Biochemist: Our target is a cystatin domain-containing protein: MSSIPDAEPARPWRPQDGPRPTVWTWPRTDRPALRVMSGGQWRHASVIARQDWADGTVRYQVEVDLRGDTATRIALYQWPQPGLAVARRSAHEPTQRVDETWQGDMPHRGPVEAGPRRSGESG

The starting design is a 64-residue minibinder: SNYELTLKKVDEEELPDGTIVEYYIQISYDEDTDEEWRYHIREKYNPKTGKSVYDIDFNPEKIR

Computed backbone of the complex, before any changes:
């Protein structure tokens, strides 16, 4: 068995964690991949998104089959760590989410942003 | 120490230009705190170009 520890999952962002992360994505047809150590074995994980958190940390949201039984799940992992390795790089640079109109139009409670021109909203 | 994450596609629509918009719900369960959080996620995908934008609504809802 490998001496590399299993990858440690990260908690998803919550409002008490501070500013929202910046999210980066790749074309669906050319997503990068990671290897995730789980149960003493490297598992294949397709990278859905990279999150750059305000504290300077990088976290990858992935789809991964941790058990080898074709039942994939979603996980978040801080990069780097011993239990993570690159499996495949994308040929494309990732794209930052840039559609700010959804911040003001979403049915969910948006915390602070109404629109780019209305700084100081409610305040 | 385990955070259980699930992601379920809950809807899909095609825009007039052929872009596919897929809607997901992510549920996060934290065993240590017994908290459950719901995230709304949207992916816009253009099948002609392969480009996609994956958008996480960082206004999650605490379920319990």

How does it sit?

Structural biologist: It lays its strands across the target. The binder's Leu5 rests on target Pro12, Ile74 and Ala75, its Tyr54 on Thr25 and Ile48, and several of its acidic residues pair with target arginines. Nothing here is measured: both structures and outcomes are computed predictions.

Biochemist: Call the best design so far the baseline. Glu61, on binder strand 5, has no steady target contact. Would a Glu61Leu variant be preferred?

Structural biologist: No, neither is predicted to bind better. Leucine finds no lasting partner either, so the baseline stays.

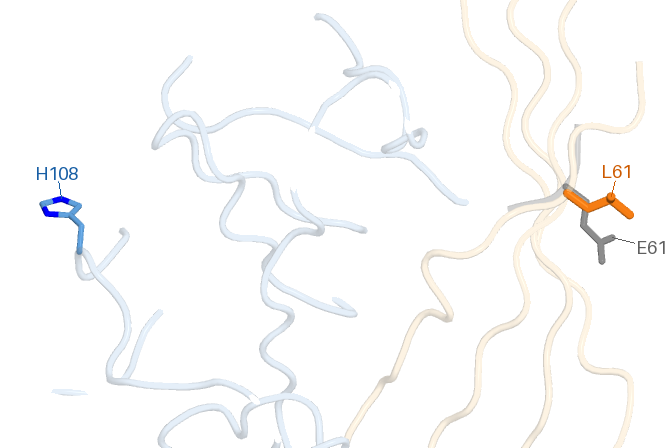
Glu61Leu near target His108, with the old side chain gray, the new one orange and target residues blue. Dashes in these pictures mark polar contacts in a single prediction; the text goes by what most predictions agree on, which may be fewer bonds.

Biochemist: His40 on strand 3 grazes target His108, and Ser52 on strand 4 hydrogen-bonds to the target backbone at Trp26 and Arg28. Does His40Asn with Ser52Ala damage the interface?

Structural biologist: No, predicted binding benefits, and this becomes the baseline. Asn40 hydrogen-bonds to the backbone of target Gly104 and rests against Met106, while Ala52 makes only glancing contacts. The pose shifts, bringing binder Asp11 and Tyr23 onto the target's Met106–Pro107 stretch. Asparagine's amide may secure that loop, though neither edit is tested alone.

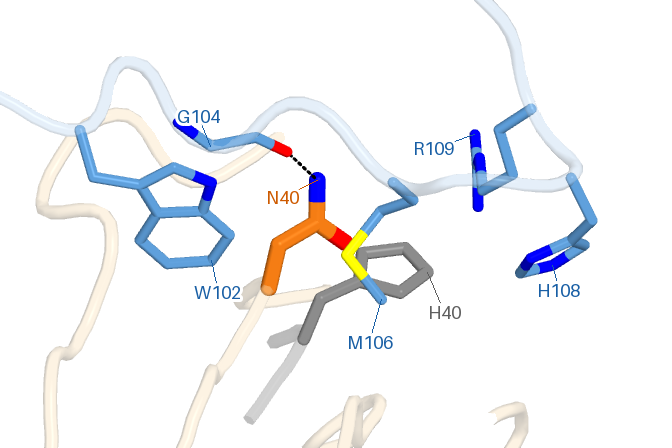
His40Asn with target Trp102, Gly104, Met106 and His108.

Biochemist: Suppose we introduce Val10Glu and Lys44Tyr. Val10 on strand 1 brushes target Met106, and Lys44 on strand 3 now has no steady partner. What happens?

Structural biologist: Little change is predicted, so neither is kept. Tyr44 meets target Trp102, but Glu10 holds nothing, and in the shifted pose binder Asp11 and Tyr23 leave the target loop. Gains and losses may cancel.

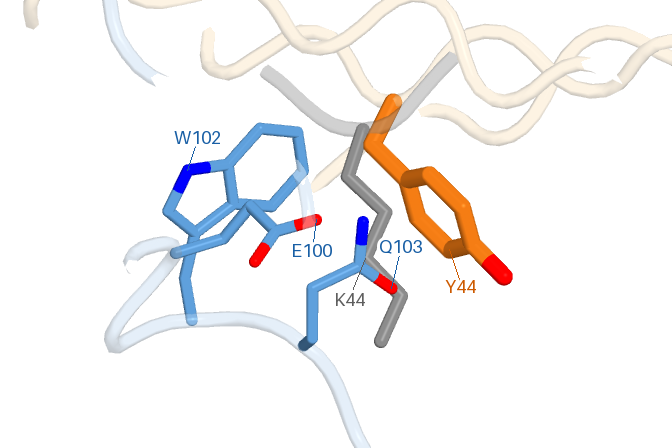
Lys44Tyr with target Glu100, Trp102 and Gln103.

Biochemist: Gly50 on strand 4 shares a backbone hydrogen bond with target Arg28, while Glu61 remains free. True or false: Gly50Leu with Glu61Trp favors binding.

Structural biologist: False; modelled binding is weaker. Leu50 loses that bond and only skims target Pro27 and Thr29, and Trp61 finds no partner. The pose moves and binder Asn40 loses its bond to target Gly104, which may add to the cost.

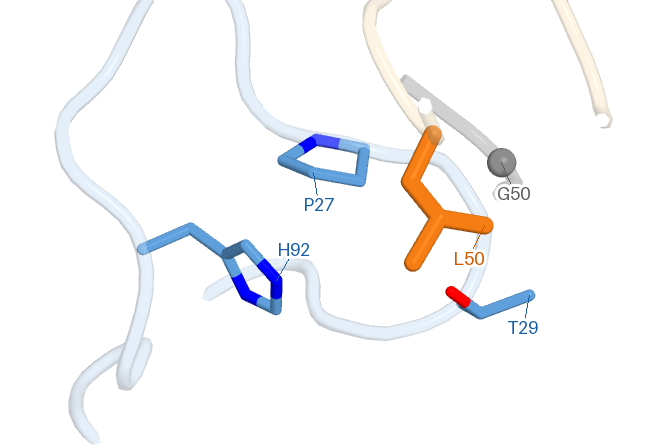
Gly50Leu near target Pro27, Thr29 and His92, with the old binder laid onto the new pose.

Biochemist: Would Asn40Tyr be preferred over the baseline, whose asparagine contacts target Gly104 and Met106?

Structural biologist: No, the baseline is predicted to bind far better. Tyrosine lies against both residues but loses the hydrogen bond. This spot seems to suit a small polar group able to meet the target backbone.

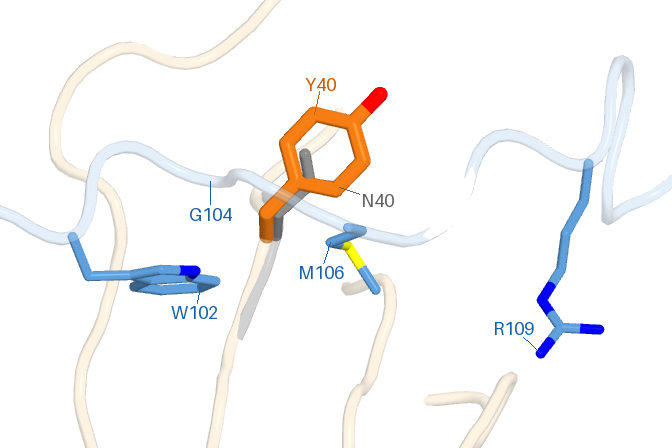
Asn40Tyr with target Trp102, Gly104 and Met106.

Biochemist: Trp37 on strand 3 lies against target Arg14. Can you tell me whether Trp37Glu harms the interface?

Structural biologist: Yes, predicted binding suffers badly, and the binder cannot be placed reliably. Glutamate could in principle pair with arginine, but it probably cannot replace the broad ring surface that tryptophan offers.

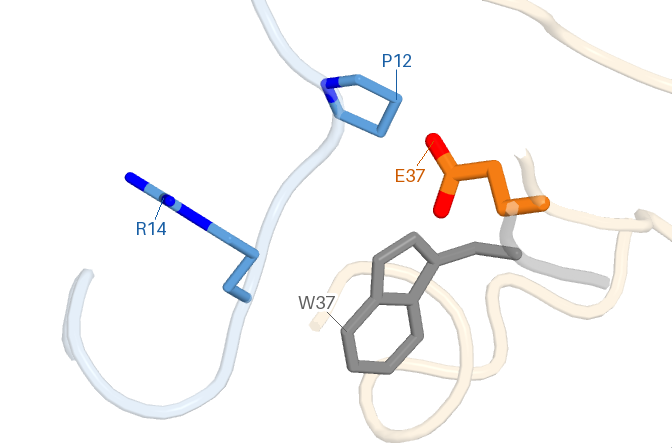
Trp37Glu with target Pro12 and Arg14.

Biochemist: Tyr3 on strand 1 touches target Ala10 and Arg11. Asp55 on strand 4 contacts target Trp102 and forms a salt bridge with Arg97. What would Tyr3Ile plus Asp55Tyr do?

Structural biologist: Binding is expected to weaken greatly. Ile3 retains only target Arg11, and Tyr55 just grazes target Arg97 and Val98. The pose shifts, costing hydrogen bonds at binder Asn40 and Tyr54. Either edit could be responsible.

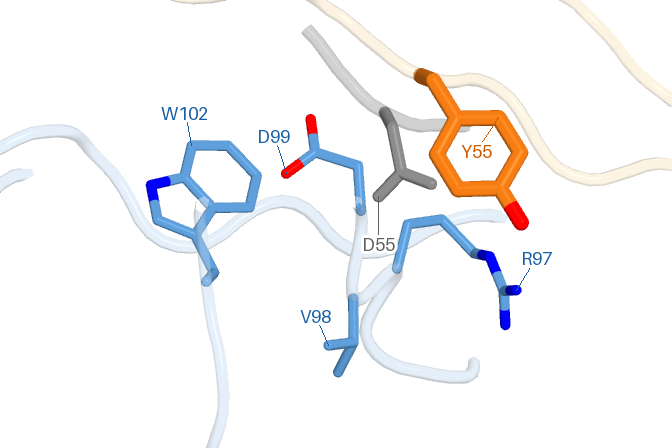
Asp55Tyr with target Arg97, Val98 and Trp102.

Biochemist: Arg38 on strand 3 sits near the like charge of target Arg109, and Ala52 lightly touches target Thr25 through Arg28, and Thr95. True or false: Arg38Tyr with Ala52His favors binding.

Structural biologist: False; the prediction is far worse, with no dependable placement. Histidine may be too bulky so near the target backbone, outweighing any relief of repulsion, but the edits cannot be separated.

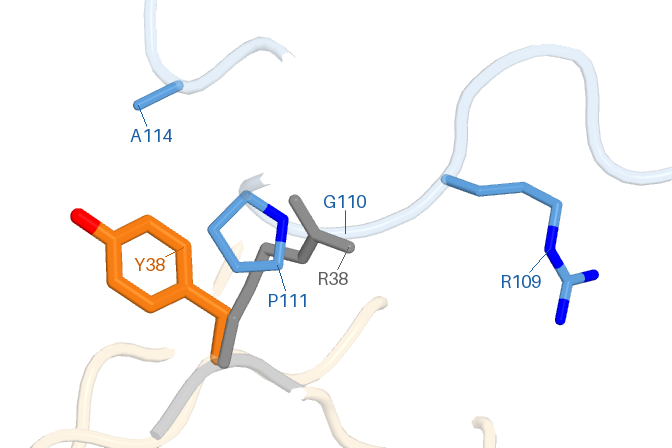
Arg38Tyr with target Arg109, Gly110 and Pro111.

Biochemist: Would Arg38Ala be preferred if paired with Ile25Glu? Ile25 on strand 2 just reaches target Met106 and Arg109.

Structural biologist: No, computed binding strongly favors the baseline, and the variant's pose is uncertain. Those light contacts don't explain it. Both variants lacking Arg38 fare badly, so it may be useful despite its charge, but each carries another edit.

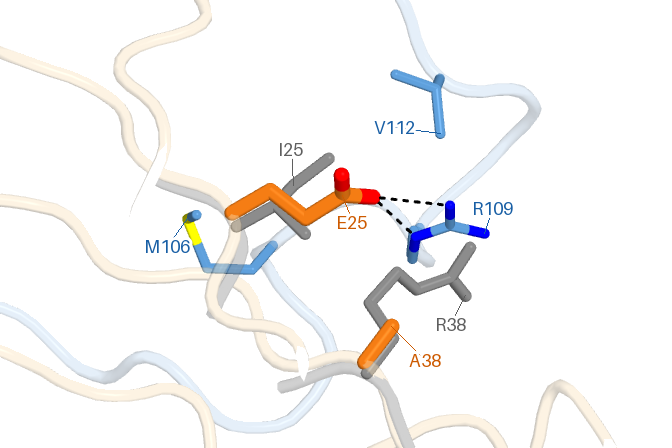
Arg38Ala and Ile25Glu with target Met106, Arg109 and Val112.

Biochemist: Leu5 on strand 1 sits on target Pro12, Ile74 and Ala75, and Val53 on strand 4 on target Val98. Do Leu5Trp and Val53Ile damage the interface?

Structural biologist: Yes, predicted binding suffers. Trp5 keeps the same partners and Ile53 moves to target Arg97, but the pose shifts and binder Gln26 loses its hydrogen bond to target Gln61. The added bulk may displace contacts elsewhere.

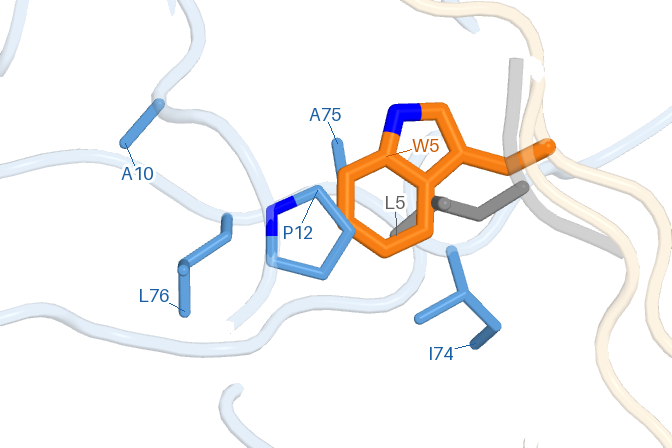
Leu5Trp with target Pro12, Ile74 and Ala75.

Biochemist: Asp57, in a binder loop, nestles against target Trp102 and Gly104. Suppose we make Asp57Leu?

Structural biologist: Modelled binding drops sharply. Leucine leaves both partners and scarcely reaches target Arg20, while binder Asp11 and Tyr23 lose target Pro107 as the pose moves. A short polar side chain apparently fits this target loop better.

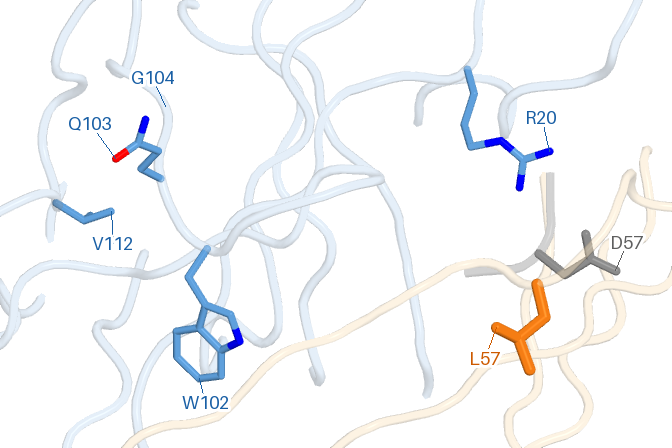
Asp57Leu with target Arg20, Trp102 and Gly104.

Biochemist: Tyr54 on strand 4 covers target Thr25, Ile48 and Ala49, hydrogen-bonding to Gln61 and, through its backbone, to Thr25. True or false: Tyr54Asn favors binding.

Structural biologist: False; it is predicted to be much weaker. Asn54 makes only faint contacts, and binder Gln26 also loses target Gln61. The ring probably fills a largely hydrophobic patch while carrying its hydroxyl to a partner that asparagine is too short to engage.

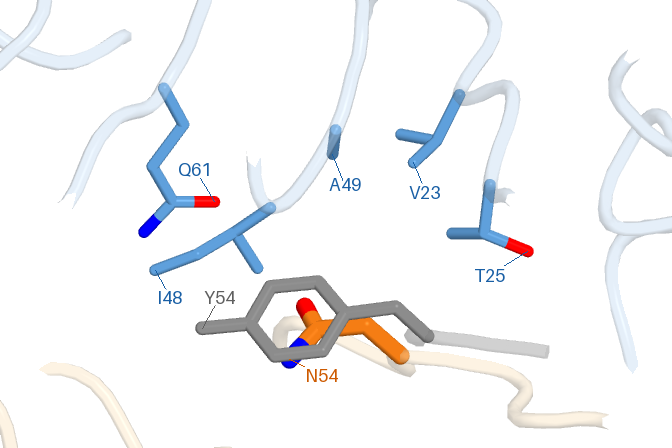
Tyr54Asn with target Thr25, Ile48, Ala49 and Gln61.

Biochemist: Glu22 on strand 2 forms a salt bridge with target Arg28, and Glu43 on strand 3 with target Arg28 and Arg31. Would Glu22Lys with Glu43Met be preferred?

Structural biologist: No, the baseline is expected to bind far better, and no trustworthy pose emerges. Removing both acids while putting a positive charge near arginines plausibly turns attraction into repulsion.

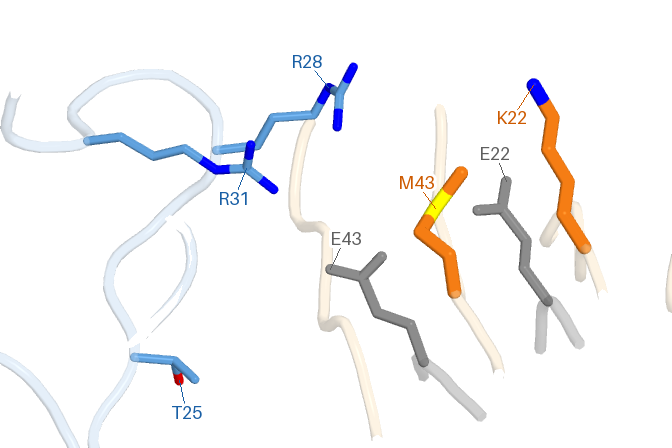
Glu43Met and Glu22Lys with target Thr25, Arg28 and Arg31.

Biochemist: Asp11 on strand 1 leans on target Pro107. Does Asp11His hurt the interface?

Structural biologist: Yes, computed binding weakens. Histidine still touches that proline, so the contacts offer no clear explanation. Losing a negative charge near target Arg109 is one possibility.

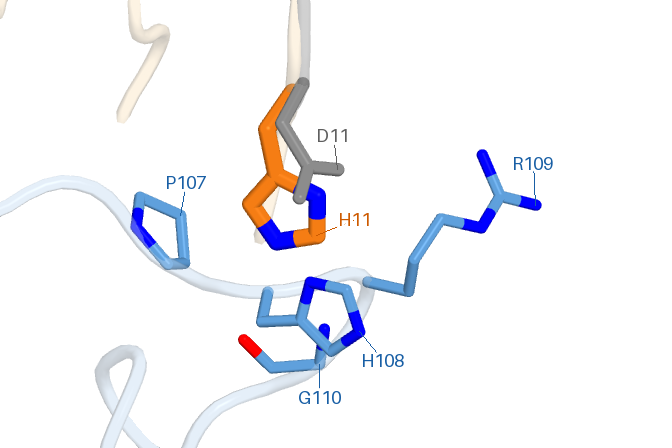
Asp11His with target Pro107, His108 and Arg109.

Biochemist: Suppose we introduce Asp55Glu, where the aspartate touches target Trp102 and pairs with Arg97. What happens?

Structural biologist: Predicted binding improves, giving a new baseline. Glu55 lies against both residues, though without the salt bridge. The contacts don't account for the gain; perhaps the longer side chain fits more comfortably while keeping the charge that tyrosine lacks.

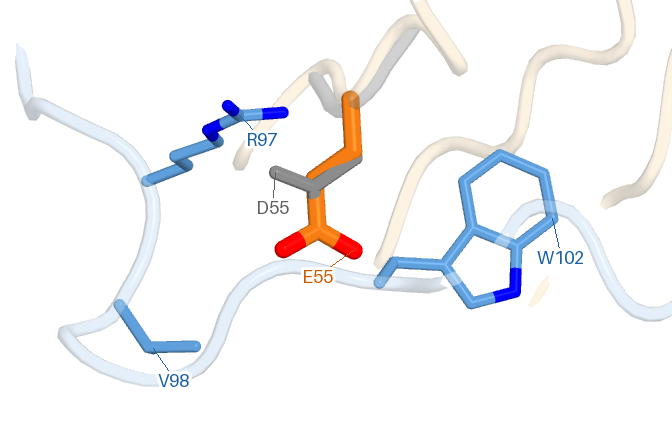
Asp55Glu with target Arg97, Val98 and Trp102.

Biochemist: Binder Glu61 still has no steady partner. True or false: on this baseline, Glu61Leu favors binding.

Structural biologist: False; modelled binding is about the same, and the edit is not kept. Binder Asp30 gains a salt bridge to target Arg11, but Leu61 itself stays unengaged, which probably explains the indifference.

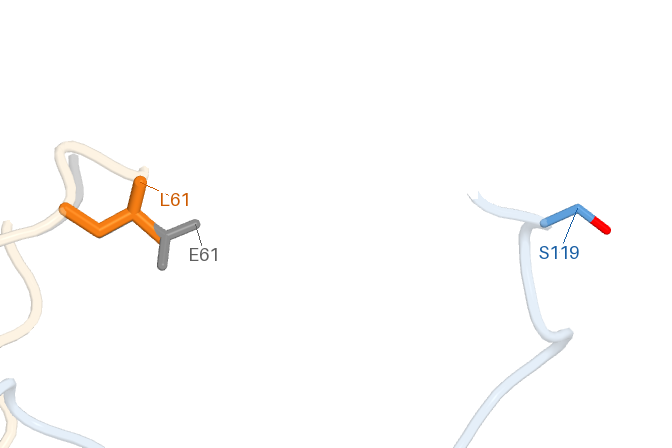
Glu61Leu with target Ser119.

Biochemist: Ser28 on strand 2 touches target Pro12, and Phe58, in a binder loop, sits among target Trp13, Arg20, Pro21 and Val23. Would Ser28Asp with Phe58Pro be preferred?

Structural biologist: No, the baseline is far ahead in predicted binding, and the variant has no reliable pose. Proline removes the aromatic ring and constrains the backbone, while aspartate puts a charge beside a nonpolar residue. Either could hurt.

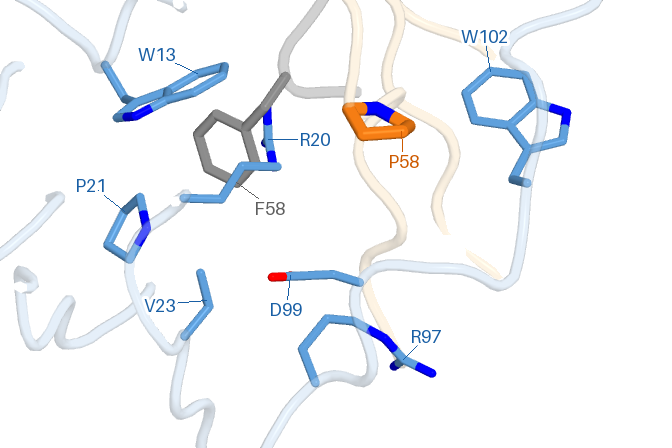
Phe58Pro with target Trp13, Arg20, Pro21 and Val23.

Biochemist: Pair Phe58Pro instead with Gly50Met, at the glycine whose backbone bonds to target Arg28. Is the interface damaged?

Structural biologist: Yes, binding is expected to suffer severely, and the placement is again uncertain. Suspicion falls on the shared Phe58Pro, although it is not tested alone.

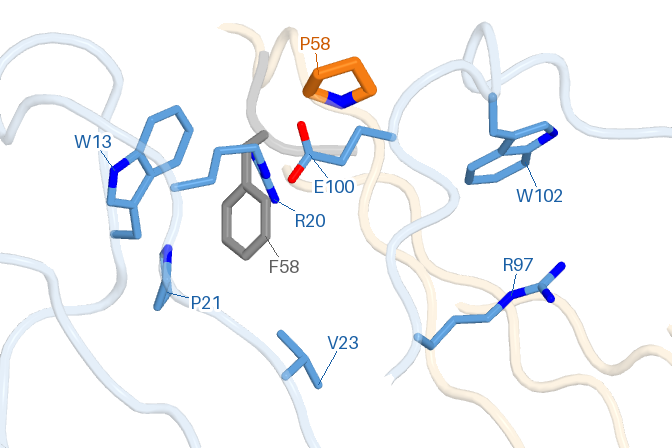
Phe58Pro with target Trp13, Arg20, Val23 and Trp102.

Biochemist: Suppose Gly50Met comes with Glu43Tyr, replacing the acid that pairs with target Arg28 and Arg31. What happens then?

Structural biologist: Predicted binding improves, and both edits are kept. Tyr43 lies along target Arg28 and hydrogen-bonds to the backbone of Trp26 and Arg28. Met50 settles against target Pro27 and His92, and binder Tyr45 gains target Pro27 and Thr29. Together these seem to outweigh the lost salt bridges and backbone bonds, so neither Glu43 nor Gly50 looks indispensable.

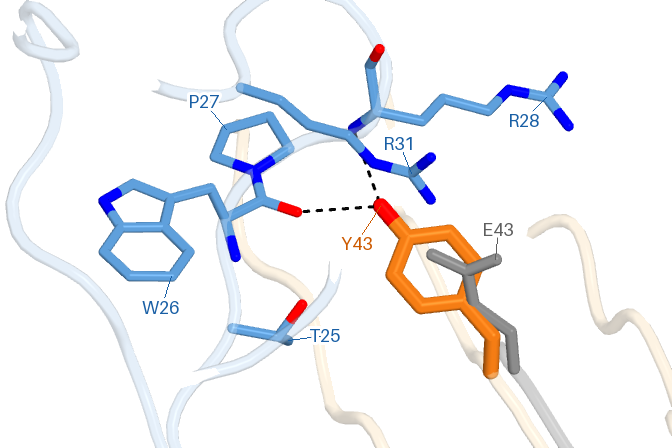
Glu43Tyr with target Trp26, Pro27, Arg28 and Arg31.

Biochemist: Which design is best overall?

Structural biologist: That one, carrying His40Asn, Glu43Tyr, Gly50Met, Ser52Ala and Asp55Glu. Its interface is modelled confidently, and it is predicted to bind far better than the start. Its sequence is: SNYELTLKKVDEEELPDGTIVEYYIQISYDEDTDEEWRYNIRYKYNPKTMKAVYEIDFNPEKIR

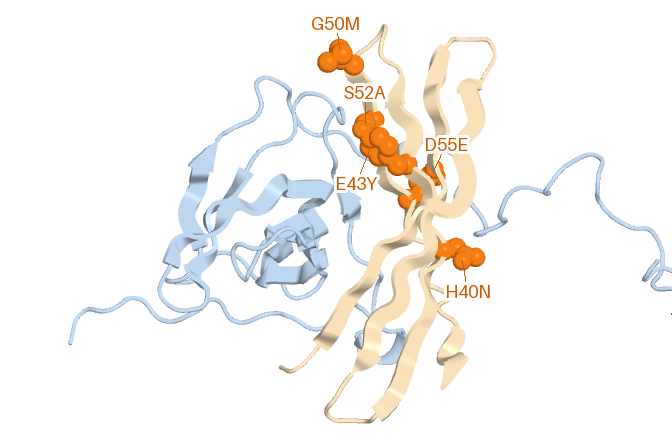
The final complex, with the target pale blue, the binder pale orange and side chains that differ from the start as orange spheres.

Biochemist: So what does this target want from a binder?

Structural biologist: The predictions favor aromatic rings at binder positions 37 and 54, against target Arg14 and the patch around Ile48, and probably at 58, beside target Trp13. Along the target loop from Trp102 to Pro107, they favor the binder's short polar Asn40, Asp57 and Asp11, with glutamate at 55. Around target Pro27 and Arg28, they favor binder Tyr43 and Met50 together, in a design that keeps an acid at 22 and a small residue at 52. Position 61 seems to matter little.

They argue against trading those rings for small side chains, putting a bulky ring at 40 or replacing Asp57 with leucine. Paired edits also suggest, less firmly, avoiding extra bulk at 5 and 52, tyrosine at 55, the loss of binder Arg38, and a positive charge facing target Arg28.